The target is the Spo0E like sporulation regulatory protein.

Target sequence: MYYNFTSNIMGKGSFSIEMEMGQLHNKIEHKKKELMQLVARHGLGHNKVLLFSRDLDILINKFMNIKDKVYK

Starting nanobody (numbered sequentially, not by an antibody scheme): QVQLQESGGGLVQAGGSLRLSCAASGNIFSTYSMGWYRQAPGKERELVASILDEGMTLYADSVKGRFTISRDNAKNTVYLQMNSLKPEDTAVYYCAAASERGFFSLLKGDSSVLYWGQGTQVTVSS

Computed backbone of the complex, before any changes:
């Protein structure tokens, strides 16, 4: 987890967003490993790979939307 | 409307390195996921690496730890740094762009959802 501040209410809000982003990032990294195992087992384009990728993309889009609002 | 141009391929000895570049036209990094694929003669095209942004990448197990995908937003360019090259890495390498933020379109590999470059040959001699 990356700390920027120990300051006021605004700082607490920024810390909470950074914690949420860190938790999402860790979850995404774990799921990326699982996805590549599915790709190795089943190949590109297999329904299991594509369905897993769609679920992962939901998390990625959430992470990227938060990142865009914080960092532009 | 995306146009992609690969460069940096060539002949290299095993253990060597190459850096591929994919210069893109249009506004690719606000809306597109980028990937590198490769296809050896007589084999199916396979995903090598993909990038949504510098912190969000995906690699095939066969290249993990040896290849690094990156991008330069100012140059509208995606790179593939290929280290510790092996003869099995010999292929035509293609840059591709998908209009979605995520890996789904790149993993589907369907030409109806991707924009493709022309390809650049990488040949690794033993």

All structures and outcomes here are computed, and none has been checked by experiment.

What does M56F+S105Q do to the starting design? The binder's Met56, in CDR2, rests on target Phe63, while Ser105, in CDR3, has no stable contact.

Result: The mutant is predicted to bind better and becomes the incumbent, the design to beat. Phe56 lies against target Lys32 and Met36, and Gln105 has no stable partner either. This comparison cannot divide the credit between the substitutions.

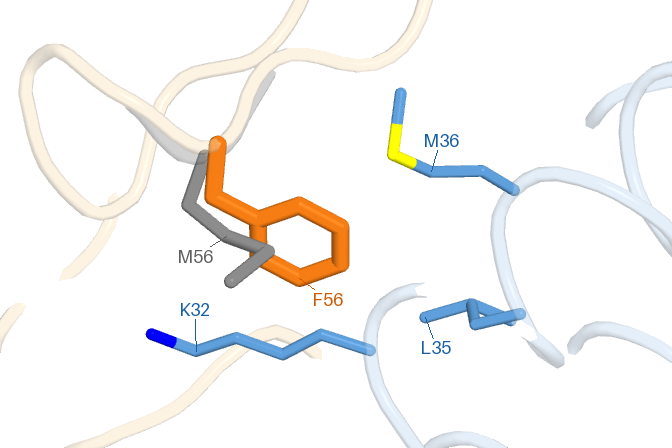
M56F beside target Lys32, Leu35 and Met36, with the old side chain gray, the new one orange and the target's residues blue. In every panel, a dashed line is a polar contact in that particular model; the text goes by what most predictions agree on, which may be fewer bonds.

What happens with F56M, which takes the binder's ring away from target Lys32 and Met36 and restores methionine?

Result: The reversal is expected to enhance affinity, and this mutant, retaining Gln105, is the new incumbent. The pose shifts, placing Met56 against target Ile28, Lys32 and Ile60, where a flexible chain may fit better than a ring. Binder Tyr37 replaces Leu47 against target Leu44, and binder Leu58 leaves target Val39 and Leu44. Binder Leu52 and Glu54 gain target Ile60 and Met64, respectively.

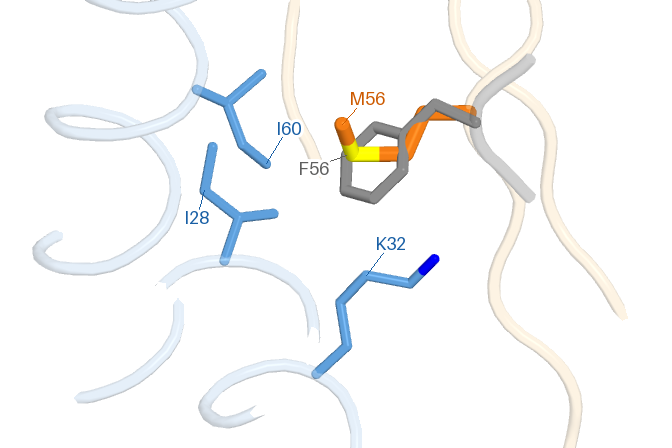
F56M with target Ile28, Lys32 and Ile60.

How does E54D+L58G fare? In CDR2, Glu54 touches target Met64, and Leu58 covers target Lys32 and Met36.

Result: It comes out far behind in the prediction, with no reliable placement on the target. Both substitutions remove carbon that made contact, and glycine may also loosen the loop.

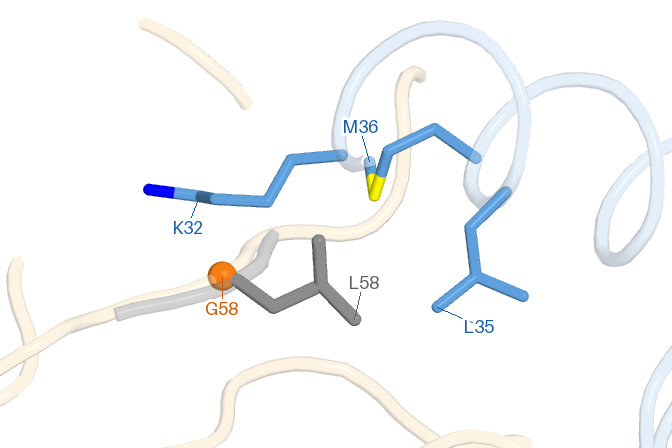
L58G near target Lys32, Leu35 and Met36.

What about E54D alone, shortening the binder's acidic side chain that touches target Met64?

Result: This mutant is predicted to bind worse. Asp54 forms a salt bridge with target Lys32 but also sits near Glu29, whose like charge may cancel the benefit. The loss is smaller than with E54D+L58G, suggesting that removing Leu58 carries its own cost.

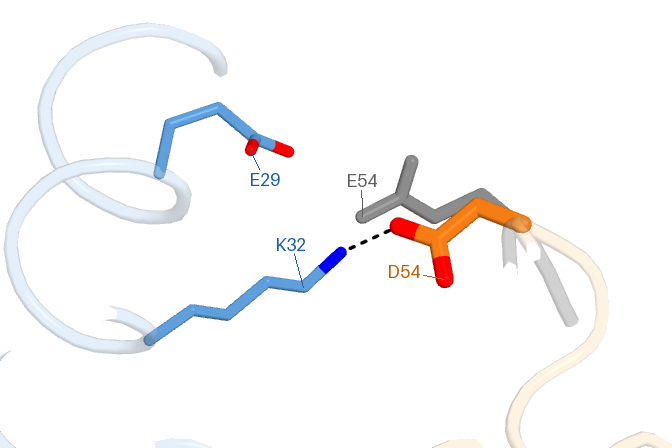
E54D with target Glu29 and Lys32.

What follows from M56Y+K108Y? The binder's Met56 lies against target Ile28, Lys32 and Ile60, and its CDR3 residue Lys108 leans on target Leu50.

Result: Predicted affinity falls sharply, and the binding mode is uncertain. Rigid rings may fit poorly where flexible chains lay, though either substitution could be responsible.

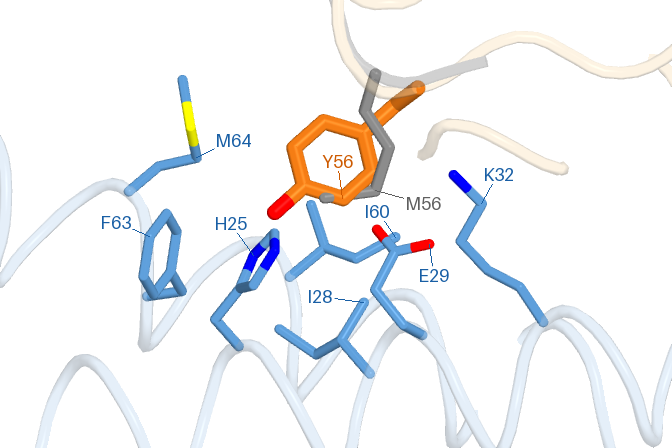
M56Y among target His25, Ile28, Glu29, Lys32, Ile60, Phe63 and Met64.

How does L58F compare, putting a ring where the binder's leucine meets target Lys32 and Met36?

Result: It is expected to reduce affinity greatly. Phe58 reaches target Leu35, Met36, Val39 and Leu44, and binder Arg101 gains a salt bridge to target Asp68. However, binder Leu52 and Met56 lose target Ile60, and binder Glu54 loses target Met64. The ring seems to find its hydrophobic patch at the expense of the rest of CDR2.

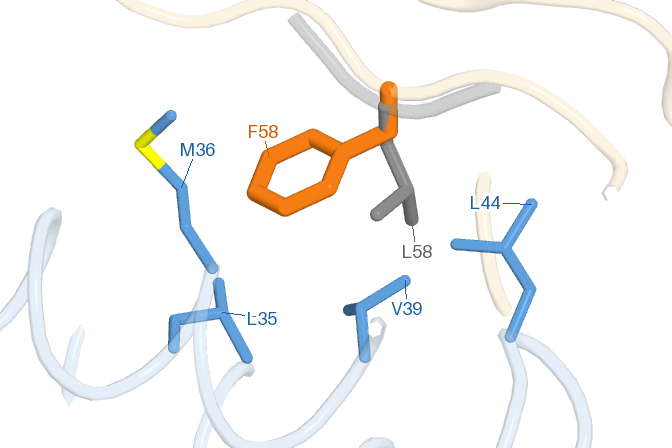
L58F with target Leu35, Met36, Val39 and Leu44.

What is the effect of R101V+L107V in CDR3? Arg101 only grazes target Asp57, Asn61 and Met64. Leu107 nestles against target Leu35 and Val49, with a backbone-to-backbone hydrogen bond to Gly45.

Result: The mutant finishes far behind in the prediction and has no dependable pose. Valine may be too short to fill the place of Leu107, but the simultaneous loss of arginine clouds that reading.

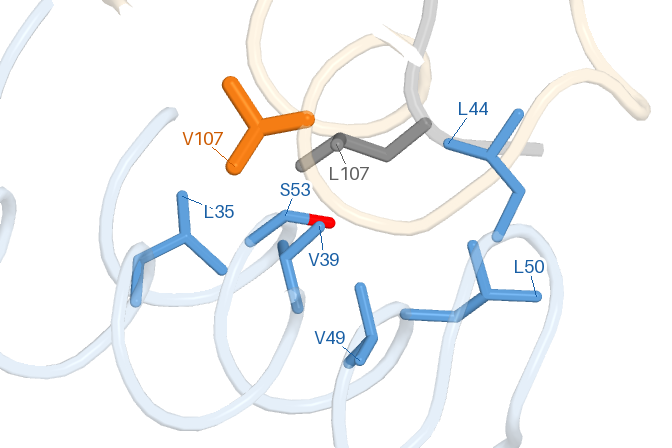
L107V near target Leu35, Val39, Leu44, Val49, Leu50 and Ser53.

Where does M56A+E100D lead? The binder's Met56 contacts target Ile28, Lys32 and Ile60, while Glu100, in CDR3, forms a salt bridge with target Arg54.

Result: Much worse binding is predicted, without a trustworthy pose. Alanine gives up most of the methionine's nonpolar surface, and aspartate keeps the charge with less reach. Either could matter.

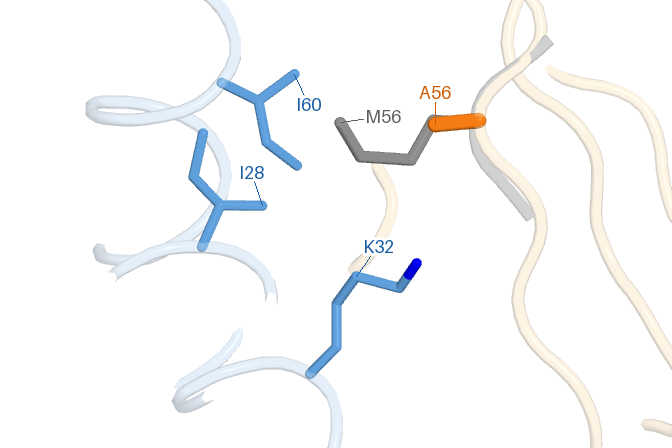
M56A near target Ile28, Lys32 and Ile60.

How does the binder respond to E54D+F104E? Glu54 touches target Met64. Phe104, in CDR3, lies on target Leu50 and Arg54 and makes a backbone hydrogen bond to Asp57.

Result: A large drop in affinity is expected, and the complex is not reliably modelled. E54D alone cost less, so F104E probably adds harm by replacing a nonpolar ring with a negative charge near target Asp57.

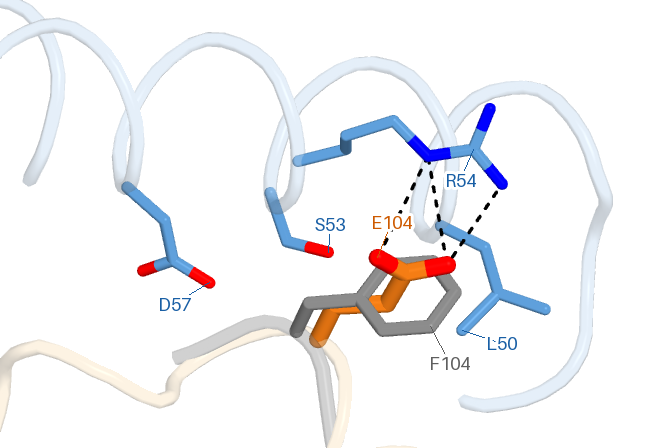
F104E with target Leu50, Ser53, Arg54 and Asp57.

What does F103Y+F104P do to CDR3? Both phenylalanines hydrogen bond to target Asp57 through the backbone, with Phe103 resting on target Ile60 and Phe104 on Leu50 and Arg54.

Result: The prediction puts this mutant far behind and leaves its position unresolved. Proline has neither an aromatic ring nor a backbone NH to donate, a plausible cause, although the tyrosine's effect cannot be separated.

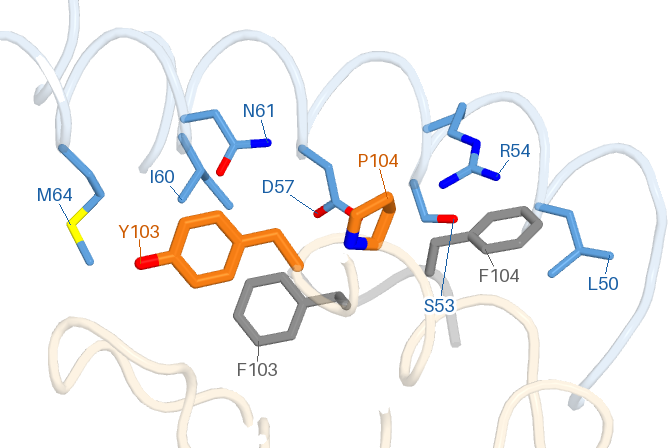
F103Y+F104P near target Leu50, Ser53, Arg54, Asp57, Ile60, Asn61 and Met64.

What comes of L52Y, at the CDR2 leucine that touches target Ile60?

Result: This single substitution is predicted to bind much worse, and no convincing pose emerges. Tyrosine may be too bulky, or its hydroxyl too polar, for this spot.

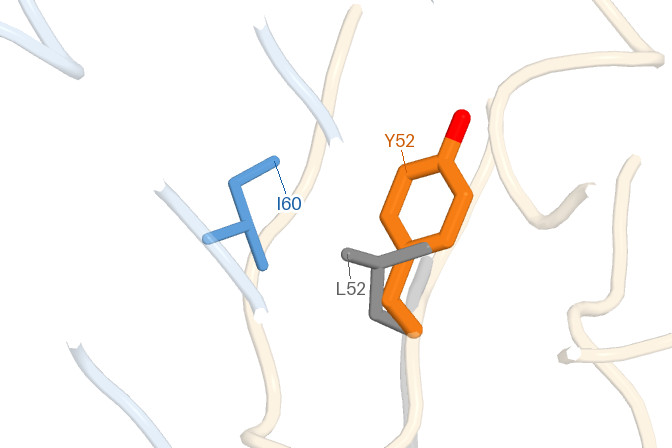
L52Y near target Ile60.

And R101Y, replacing the binder's arginine that only skims target Asp57, Asn61 and Met64?

Result: Expected affinity is greatly reduced, and the pose is in doubt. Those faint contacts do not explain it. Arginine may instead support the loop's shape or complement nearby acidic target residues.

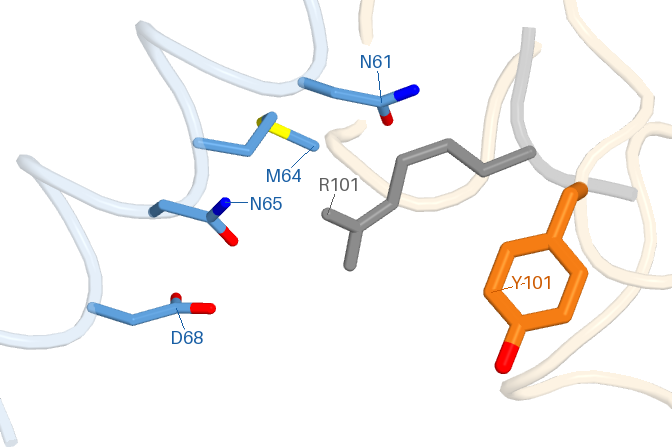
R101Y near target Asn61, Met64, Asn65 and Asp68.

How does Y59W+R101K perform? Tyr59, in CDR2, just brushes target Met36, and binder Arg101 has its faint contacts with target Asp57, Asn61 and Met64.

Result: It trails the incumbent by a wide margin in the prediction. Trp59 still brushes target Met36, and Lys101 grazes only Asn61, so the contacts offer little explanation. Keeping the positive charge is not enough in this pairing, though tryptophan may be the cause.

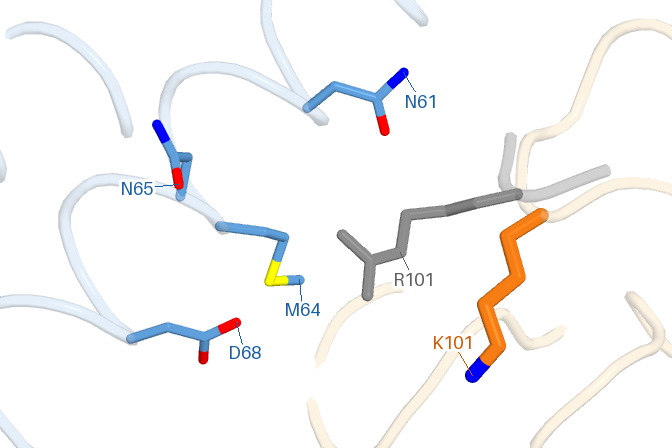
R101K with target Asn61, Met64, Asn65 and Asp68.

What happens with L58F+L107V? Binder Leu58 meets target Lys32 and Met36, while binder Leu107 touches target Leu35 and Val49 and hydrogen bonds to the Gly45 backbone.

Result: The pair is predicted to bind far worse. Phe58 contacts target Val39 and Leu44, and Val107 also turns to Leu44, without the leucine's former contacts. Binder Phe104 gains target Ser53, but binder Tyr37, Leu52 and Glu54 lose target Leu44, Ile60 and Met64, respectively. L58F alone was already very costly, so the valine's share is unclear.

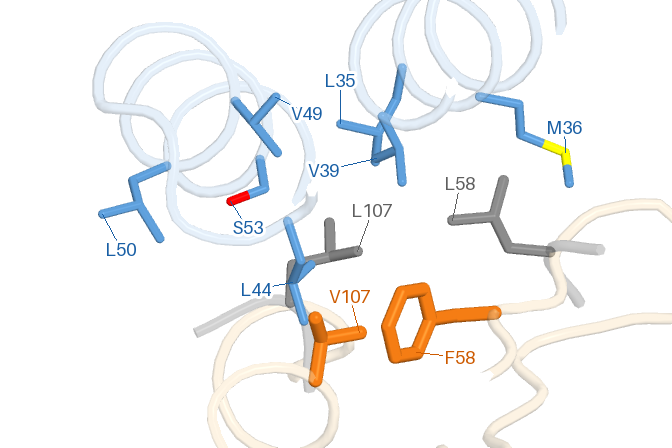
L58F+L107V with target Leu35, Met36, Val39, Leu44, Val49, Leu50 and Ser53.

What does L52I do, moving the branch point of the binder side chain that touches target Ile60?

Result: Predicted affinity is about the same, and the incumbent stays. Ile52 keeps the contact with target Ile60. Binder Asp53 takes over target Met64 from Glu54 and forms a salt bridge with target Lys67, while binder Met56 gains target Phe63. Together with L52Y, this suggests that the position suits a medium-sized aliphatic side chain.

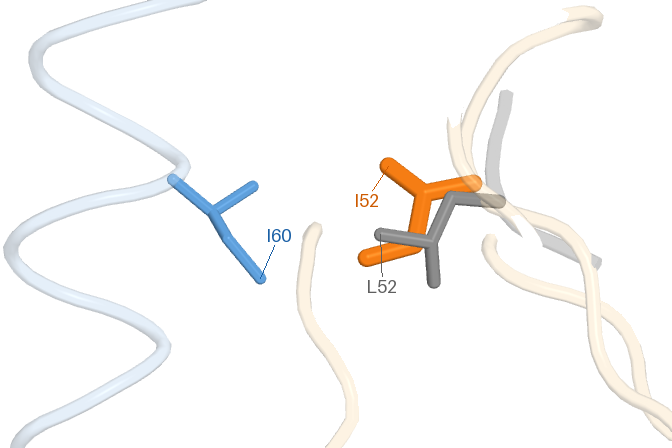
L52I with target Ile60.

How does F103R+F104K fare? These binder rings cover target Ile60, Leu50 and Arg54, and their backbone hydrogen bonds to target Asp57.

Result: The mutant comes out far behind in the prediction, with no credible docking arrangement. Positive charges might seem to suit target Asp57, but they probably cover the nonpolar surface poorly and may be repelled by target Arg54.

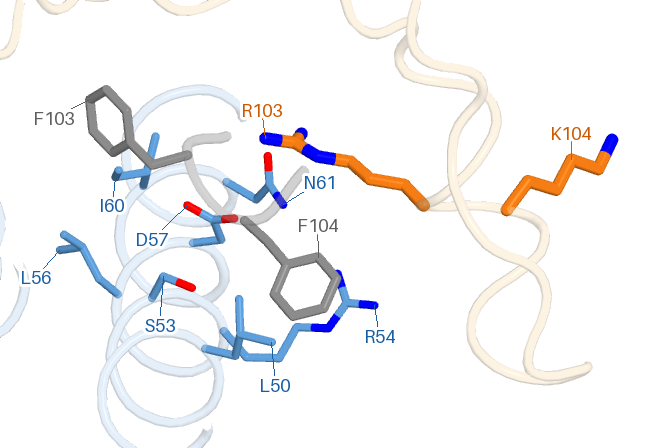
F103R+F104K near target Leu50, Ser53, Arg54, Leu56, Asp57, Ile60 and Asn61.

The best design overall is the incumbent produced by F56M: QVQLQESGGGLVQAGGSLRLSCAASGNIFSTYSMGWYRQAPGKERELVASILDEGMTLYADSVKGRFTISRDNAKNTVYLQMNSLKPEDTAVYYCAAASERGFFQLLKGDSSVLYWGQGTQVTVSS

Its interface is confidently modelled, and it is predicted to bind far better than the start. Because position 56 returned to methionine, S105Q is the only difference and earns the credit. Gln105 showed no stable target contact when introduced, so an indirect effect on CDR3 shape is possible but unproven.

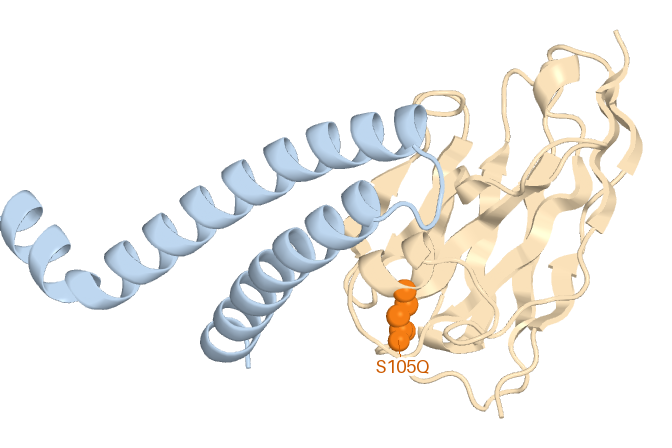
The final complex, with the target pale blue, the binder pale orange and the side chain that differs from the start as orange spheres.

Against this largely helical site, the predictions favor nonpolar contacts from CDR2 and CDR3, held by backbone hydrogen bonds. In CDR2, they favor leucine or isoleucine at 52 against target Ile60, flexible Met56 against target Ile28, Lys32 and Ile60, and Leu58 against target Lys32 and Met36. Glutamate is preferred to aspartate at 54, and binder Thr57 adds a backbone hydrogen bond to target Lys32. Framework Tyr37 covers target Leu44.

In CDR3, they favor Gln105 and Arg101, for reasons the contacts leave open. They also support keeping Phe103 and Phe104 around target Asp57, Leu107 by target Leu35, Gly45 and Val49, Glu100 paired with target Arg54, and Lys108 on target Leu50, although these were changed only in combinations. The substitutions to avoid are aromatic rings at binder positions 52, 56, 58 and 101 and, less certainly, shortened contact residues or charges and proline in place of the paired phenylalanines.